The target is a bacterial protein containing a DUF1844 domain. Its binding site is a partly hydrophobic helical surface bordered by charged residues and proline-containing loops.

Target sequence: MPGGEPNPGEPPPPTFSSLILSLSTQALFTLGEIAESPDAEPQIDLLAGKQLIDLLGVLQEKTSGNLDAGESELMERILYDLRLRFVEIARRSTARPPEN

The starting design is a 94-residue minibinder: MTKKEFIRERREALEREFDDAIRVLREHGISPSLIRRARFGFRIAAALFDLVFGPPASDGPVSPADLRIYDAVANFLNRRNYPAWALVRRLRRS

Predicted complex (target, then binder):
């Protein structure tokens, strides 16, 4: 949240957390949570969504033992929530009423 | 402070900052297309906040990890929206 008079020419520097938050934002686009642009309709792309969530999982594995407590907790929260949303959206997208 | 209180207060503050920023942009005649882009940025901010701080499993006290995670989210959102925040700040001073 901005406050006071910060240097207007310099945004906050990127961090590892900013990388996983950026990937999480892209995953939200693929799950139809937000559109890809102000003028587009939200779209569901489950293949792209799975790939982004799996990429975050790879990052979690490759950084295991090398994250601080905040980074580790953030990664766990994001993966848990994205996977839960993915499963729910996949279920709705492929569900059909029983025939019999 | 509890996790639910912390999350609610921060979510409401985000909404207030968003609404105030849009008001400032409109008052200074900023084009509708730029305002749409600013609104889009705030929708992303809200969605990402809700992803990271969705309903807590328990309502214990806020932890040091919660504070660090909030700082990480806030820093990311400030970086993502920096040109818009800088513009709003400049307009408020004029």
């Amino acid at each position: 949240m901005p406050g006071g008079e910060p240097n207007p020419g310099e945004p906050p520097p990127p961090t590892f957390s900013s990388l996983i938050l950026s990937l999480s934002t892209q995953a939200l686009f693929t799950l139809g949570e937000i559109a890809e642009s102000p003028d587009a309709e939200p779209q569901i792309d489950l293949l792209a969504g799975k790939q982004l969530i799996d990429l975050l999982g790879v990052l979690q594995e490759k950084t295991s033992g090398n994250l601080d407590a905040g980074e580790s907790e953030l990664m766990e929260r994001i993966l848990y929530d994205l996977r839960l949303r993915f499963v729910e959206i996949a279920r709705r997208s492929t569900a059909r009423p029983p025939e019999n | 402070m509890t996790k639910k209180e912390f999350i609610r207060e921060r979510r409401e503050a985000l909404e207030r900052e968003f609404d105030d920023a849009i008001r400032v942009l409109r008052e200074h005649g900023i084009s509708p297309s730029l305002i749409r882009r600013a609104r889009f940025g705030f929708r992303i901010a809200a969605a990402l906040f809700d992803l990271v701080f969705g309903p807590p499993a328990s309502d214990g006290p806020v932890s040091p990890a919660d504070l660090r995670i909030y700082d990480a989210v806030a820093n990311f959102l400030n970086r993502r929206n920096y040109p818009a925040w800088a513009l709003v700040r400049r307009l408020r001073r004029s």

Nothing here is measured; structures and binding effects alike are computational predictions. Each candidate is made from, and compared with, the best design so far. Substituted residues are always the binder's, and the residues they touch are the target's.

## Candidate 1

In binder helix 2, F40 lies along the target's A35–P38 loop and I44 meets F29 and I34. Are F40->I and I44->Y tolerated without loss of predicted affinity?

No, much is lost. I40 keeps only E36, and Y44 trades F29 for T25. The loop probably needs a broader side chain, while tyrosine may crowd position 44.

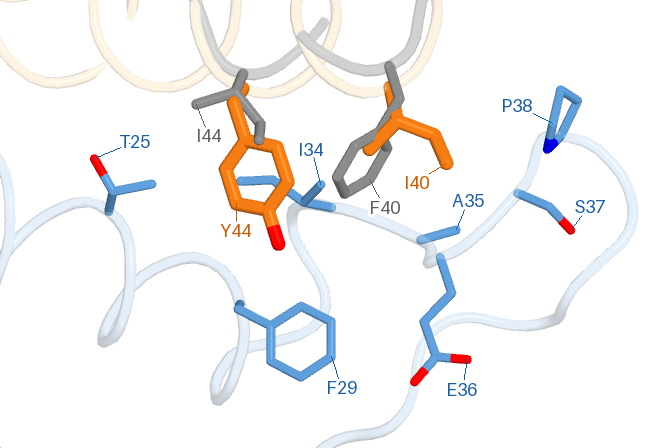
F40->I and I44->Y beside target T25, F29 and I34–P38, with old side chains gray, new ones orange and target residues blue. Throughout, dashed lines are the polar contacts of just the one model drawn; a bond that most other predictions lack is treated as absent in the text.

## Candidate 2

Binder L51 contacts target L28, D81, L82 and R85. In helix 3, N78 grazes M1, and R79 lies along P11, P12 and P14. Would L51->Y, N78->Y and R79->M make the modelled complex more or less stable?

Less stable. Y78 reaches M1 and P12, but Y51 loses D81, and M79 gives up arginine's hydrogen bond to the P12 backbone. Tyrosine at 51 may displace helix 2, since binder V52 loses L74 and I78.

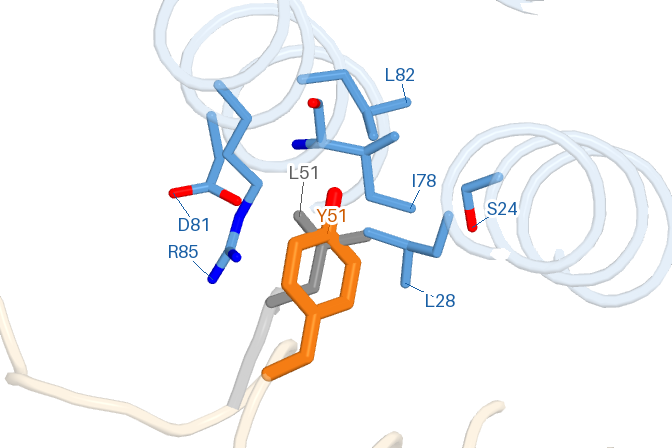
L51->Y among target L28, I78, D81, L82 and R85.

## Candidate 3

Binder F53 barely reaches target R77, while Y82 rests on E10 and P11 and hydrogen-bonds to the G9 backbone. Are F53->M and Y82->D together predicted to be beneficial, detrimental or neutral?

Detrimental. M53 remains marginal, and D82 makes no lasting contact. Aspartate is probably too short and suits this acidic loop poorly.

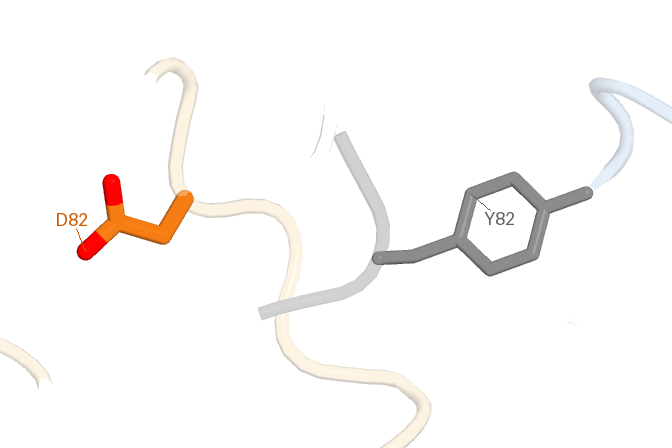
Y82->D, with the old binder overlaid on the new pose and no target residue near enough to draw.

## Candidate 4

Binder D66 forms a salt bridge with target R77, which F53 only brushes. Does predicted binding rise after F53->T and D66->Q?

No, it falls sharply. T53 still brushes R77, and uncharged Q66 merely grazes E73. Losing the charge pair is a likely cause.

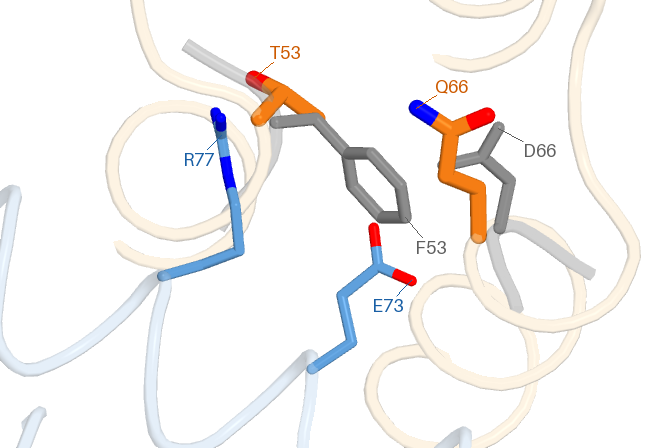
D66->Q and F53->T near target E73 and R77.

## Candidate 5

Binder F40 covers target A35–P38, F76 sits against S18, L21 and S22, and N78 skims M1. Is predicted binding increased, decreased or unchanged by F40->W, F76->Y and N78->D?

Increased, and all three carry forward. W40 adds F29 and a hydrogen bond to the A35 backbone, Y76 adds one to T25, and D78 has no steady partner. Both new rings offer a polar group while preserving aromatic packing, which plausibly explains the gain.

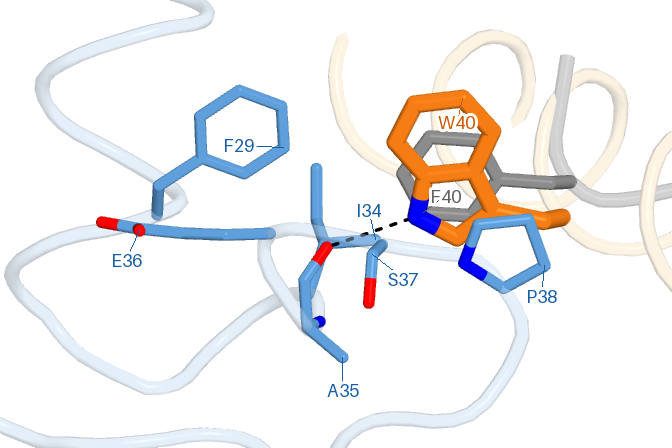
F40->W against target F29 and I34–P38.

## Candidate 6

Binder R37 touches target P38, I44 meets F29 and I34, D66 pairs with R77, and I69 contacts E73, L74 and R77. Would R37->N, I44->K, D66->W and I69->L change predicted binding?

Yes, it weakens. N37 and K44 keep their partners, but W66 forfeits the salt bridge and L69 shifts from R77 to G70. Lysine's charge may also be unwelcome beside hydrophobic F29 and I34.

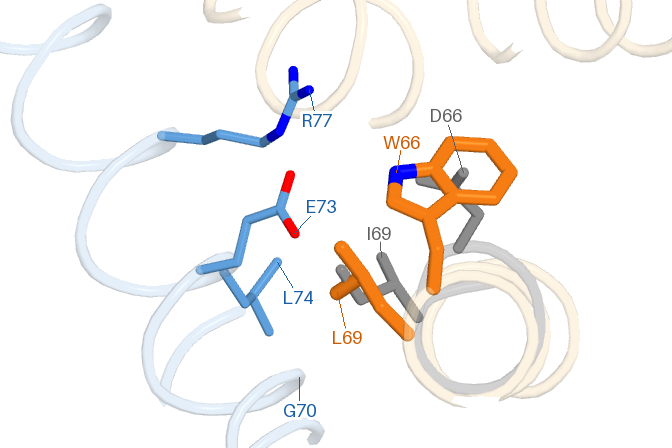
I69->L and D66->W beside target G70, E73, L74 and R77.

## Candidate 7

Binder A65 grazes target E73, D66 pairs with R77, and V73 rests on L21. Is predicted affinity preserved with A65->N, D66->W and V73->H?

No, it drops. N65 and W66 both hydrogen-bond to E73, but the salt bridge goes and H73 hardly reaches L21. The new bonds apparently cannot repay those losses.

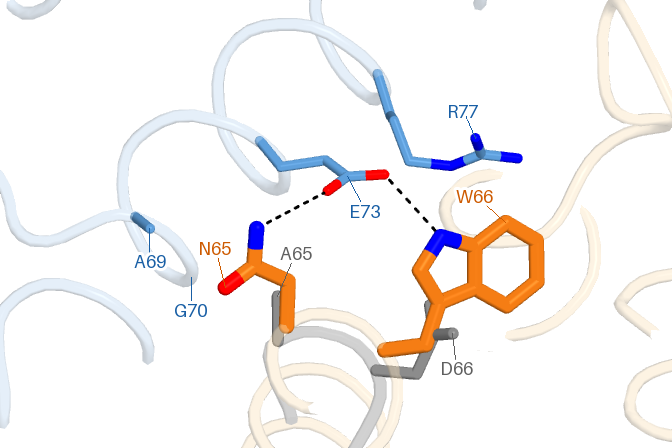
A65->N and D66->W near target A69, G70, E73 and R77.

## Candidate 8

In binder helix 1, E17 and F18 have no steady partners here, while L51 contacts target L28, D81, L82 and R85. How stable would the modelled complex be with E17->T, F18->Y and L51->F?

About equally stable, so none is kept. T17 touches G4, Y18 brushes P2, and F51 adds I78. Binder W40 gains I34 but loses F29 and E36, perhaps offsetting the additions.

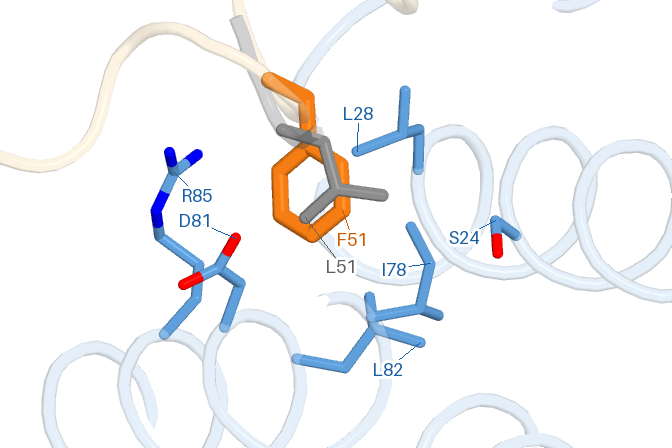
L51->F among target L28, I78, D81, L82 and R85.

## Candidate 9

Binder A65 barely meets target E73, and Y82 now lies against P8. Which describes the predicted effect of A65->V and Y82->R: beneficial, detrimental or neutral?

Beneficial, and both are kept. V65 settles against A69 and E73, and R82 against P11. Valine probably fills spare room, while arginine's length and charge may suit the loop around E10.

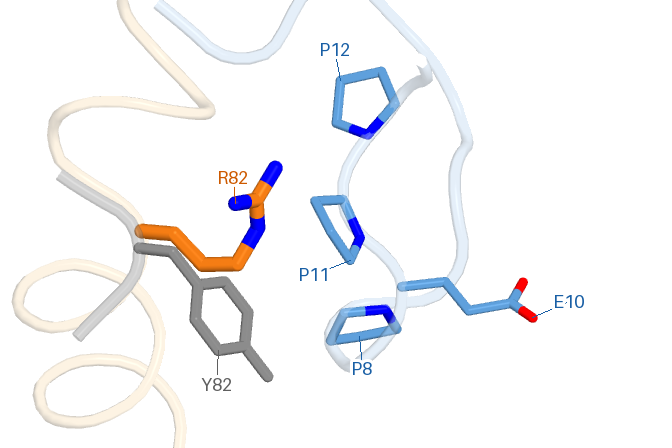
Y82->R beside target P8, E10, P11 and P12.

## Candidate 10

Binder R36 forms a salt bridge with target D39, V65 contacts A69 and E73, and R82 rests on P11. Do R36->W, V65->Y and R82->M raise predicted binding?

No, it falls steeply. W36 exchanges the bridge for packing and a backbone hydrogen bond at P38, Y65 loses E73, and M82 only skims N7 and P8. Removing two positive charges near acidic loops may be costly.

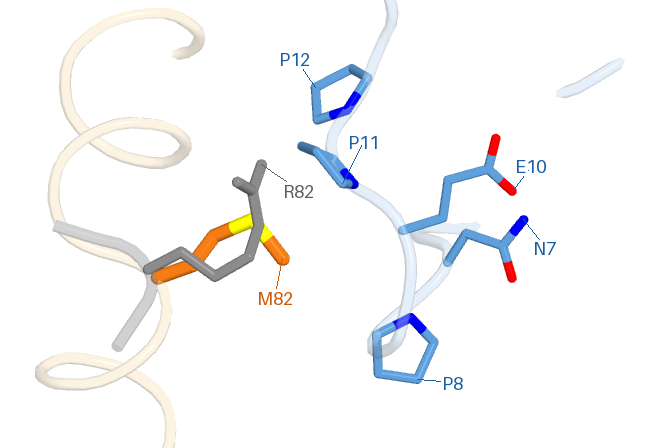
R82->M near target N7, P8 and E10–P12.

## Candidate 11

Binder D50 grazes target D81 and R85, L51 contacts both plus L28, I78 and L82, and A72 brushes S17 and L21. Do D50->E, L51->A and A72->L increase predicted binding, decrease it or leave it unchanged?

It is essentially unchanged, and none is kept. E50 stays marginal and A51 retains only D81. L72 gains S17 and binder L48 shifts onto S24 and L28, possibly compensating, so position 51 looks less essential than its contacts suggest.

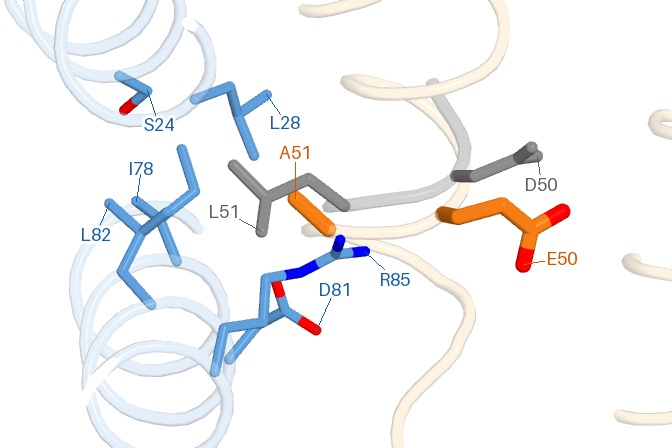
L51->A and D50->E near target L28, I78, D81, L82 and R85.

## Candidate 12

Binder E17 hydrogen-bonds to the target's M1 backbone, R36 pairs with D39, I69 contacts G70, E73, L74 and R77, and Y76 covers S18, L21 and S22. Would the binder be expected to bind differently with E17->F, R36->E, I69->R and Y76->S?

Yes, far more weakly. F17 finds P6, but E36 loses the salt bridge and little S76 keeps only L21. R69 brings positive charge close to target R77, and binder D66 loses its bridge there. Repulsion and lost packing probably combine.

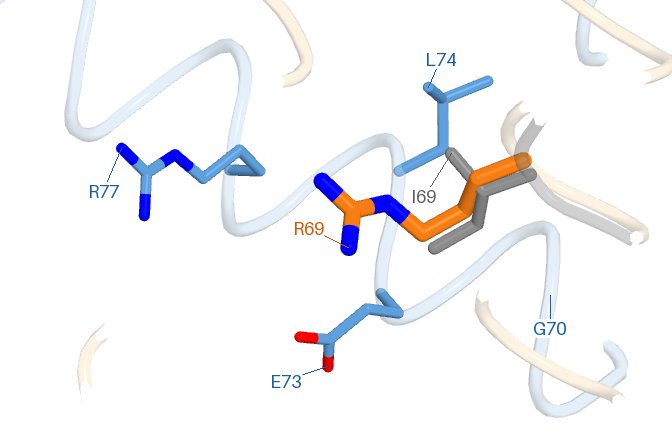
I69->R beside target G70, E73, L74 and R77.

## Candidate 13

Binder R37 touches target P38, D66 pairs with R77, A72 skims S17 and L21, and R82 meets P11. Are R37->S, D66->A, A72->P and R82->M tolerated without loss of predicted affinity?

No, the loss is large. The binder cannot be placed reliably, so its new contacts are unknown. Proline may disrupt helix 3, and alanine cannot form a salt bridge.

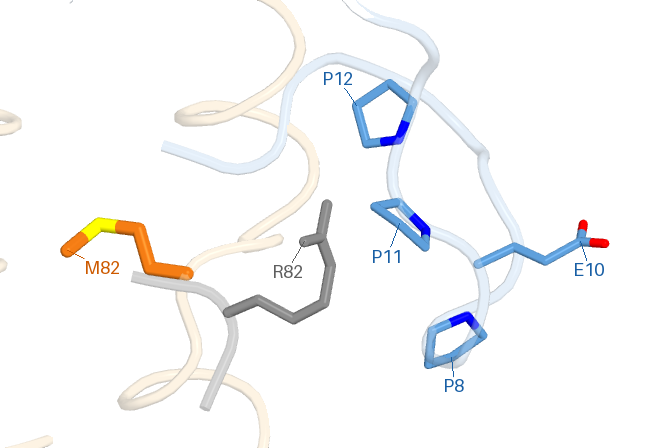
R82->M overlaid on the earlier design's pose, near target P8 and E10–P12.

## Candidate 14

Binder I44 meets target F29 and I34, L51 sits among L28, I78, D81, L82 and R85, D66 pairs with R77, and N75 has no steady partner. Would I44->L, L51->Y, D66->W and N75->Y leave the modelled complex more or less stable?

Much less stable. The binding arrangement is too uncertain for contacts to explain this, although Y51 and W66 also feature in earlier losses.

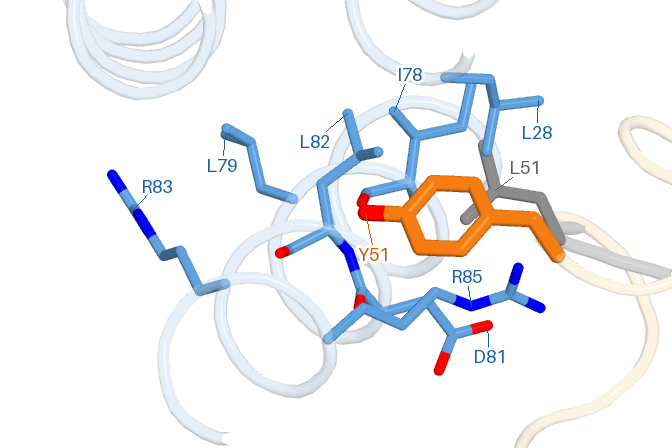
L51->Y overlaid on the earlier design's pose, near target L28, I78, L82 and R85.

## Candidate 15

Binder W40 spans target F29 and A35–P38, I44 meets F29 and I34, I69 contacts G70, E73, L74 and R77, and R82 touches P11. Is the predicted effect of W40->T, I44->F, I69->L and R82->V beneficial, detrimental or neutral?

Strongly detrimental. T40 keeps only S37, F44 swaps F29 for T25, L69 loses G70, and V82 has no lasting contact. As in candidate 1, a small residue at 40 with a ring at 44 seems to fit badly.

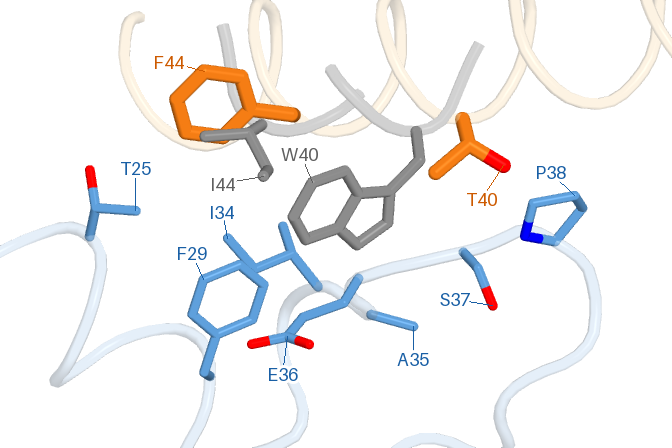
W40->T and I44->F beside target T25, F29 and I34–P38.

## Candidate 16

Binder F18 has no steady partner, I44 meets target F29 and I34, L48 touches L21, and R79 rests on P12. Does predicted binding rise after F18->Y, I44->V, L48->V and R79->N?

Yes, it rises, and all four carry forward. Y18 stays off the interface, V44 and N79 keep their partners, and V48 moves to T25. Binder Y76 regains the hydrogen bond to T25 that it lost in candidate 9. The smaller valines may let helix 2 seat better.

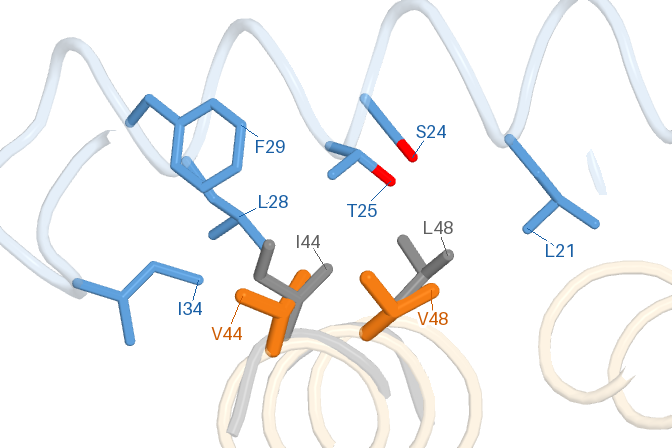
I44->V and L48->V near target L21, T25, F29 and I34.

## Candidate 17

Binder W40 packs against target F29 and E36–P38 and hydrogen-bonds to the A35 backbone, while V48 touches T25. Is predicted binding increased, decreased or unchanged by W40->F and V48->L?

Decreased. F40 loses F29 and the hydrogen bond, L48 returns to L21, and binder Y76 loses its bond to T25. Tryptophan, valine or both probably matter, but the pair is not separated.

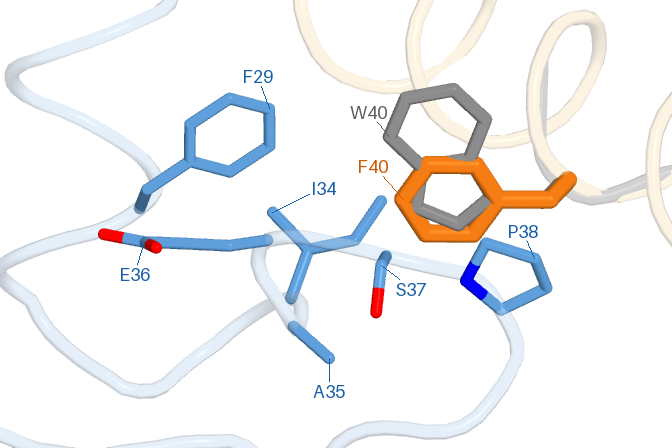
W40->F against target F29 and I34–P38.

## The best design and its interface

Candidate 16, which includes the substitutions from candidates 5 and 9, is the best overall. It has a confidently modelled interface and is predicted to bind far better than the starting design.

Final sequence: MTKKEFIRERREALEREYDDAIRVLREHGISPSLIRRARWGFRVAAAVFDLVFGPPASDGPVSPVDLRIYDAVANYLDNRNRPAWALVRRLRRS

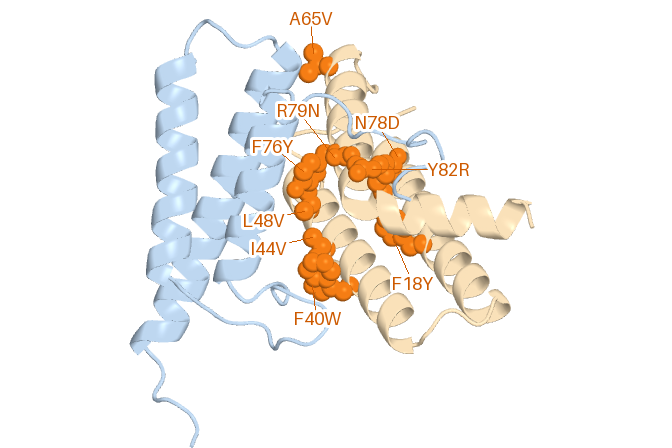
The final complex, with the target pale blue, the binder pale orange and side chains that differ from the start as orange spheres.

Because substitutions come in groups, individual preferences are inferences. On binder helix 2, the predictions favor tryptophan at 40 against target F29 and the A35–P38 loop, compact hydrophobic residues at 44 and 48, and arginine at 36 opposite D39. Position 51 appears more forgiving.

On helix 3, they favor valine at 65, isoleucine at 69 and valine at 73 against the target's helices, tyrosine at 76 over L21 and T25, and arginine at 82 beside G9 and P11. Every candidate replacing binder D66 fares worse, though in the final model it sits near like-charged target E73 without its R77 bridge, leaving its role uncertain.

The predictions argue against small side chains at binder positions 40 and 76, rings at 44, positive charge at 69 beside target R77, acidic residues at 36 and 82, and proline within helix 3.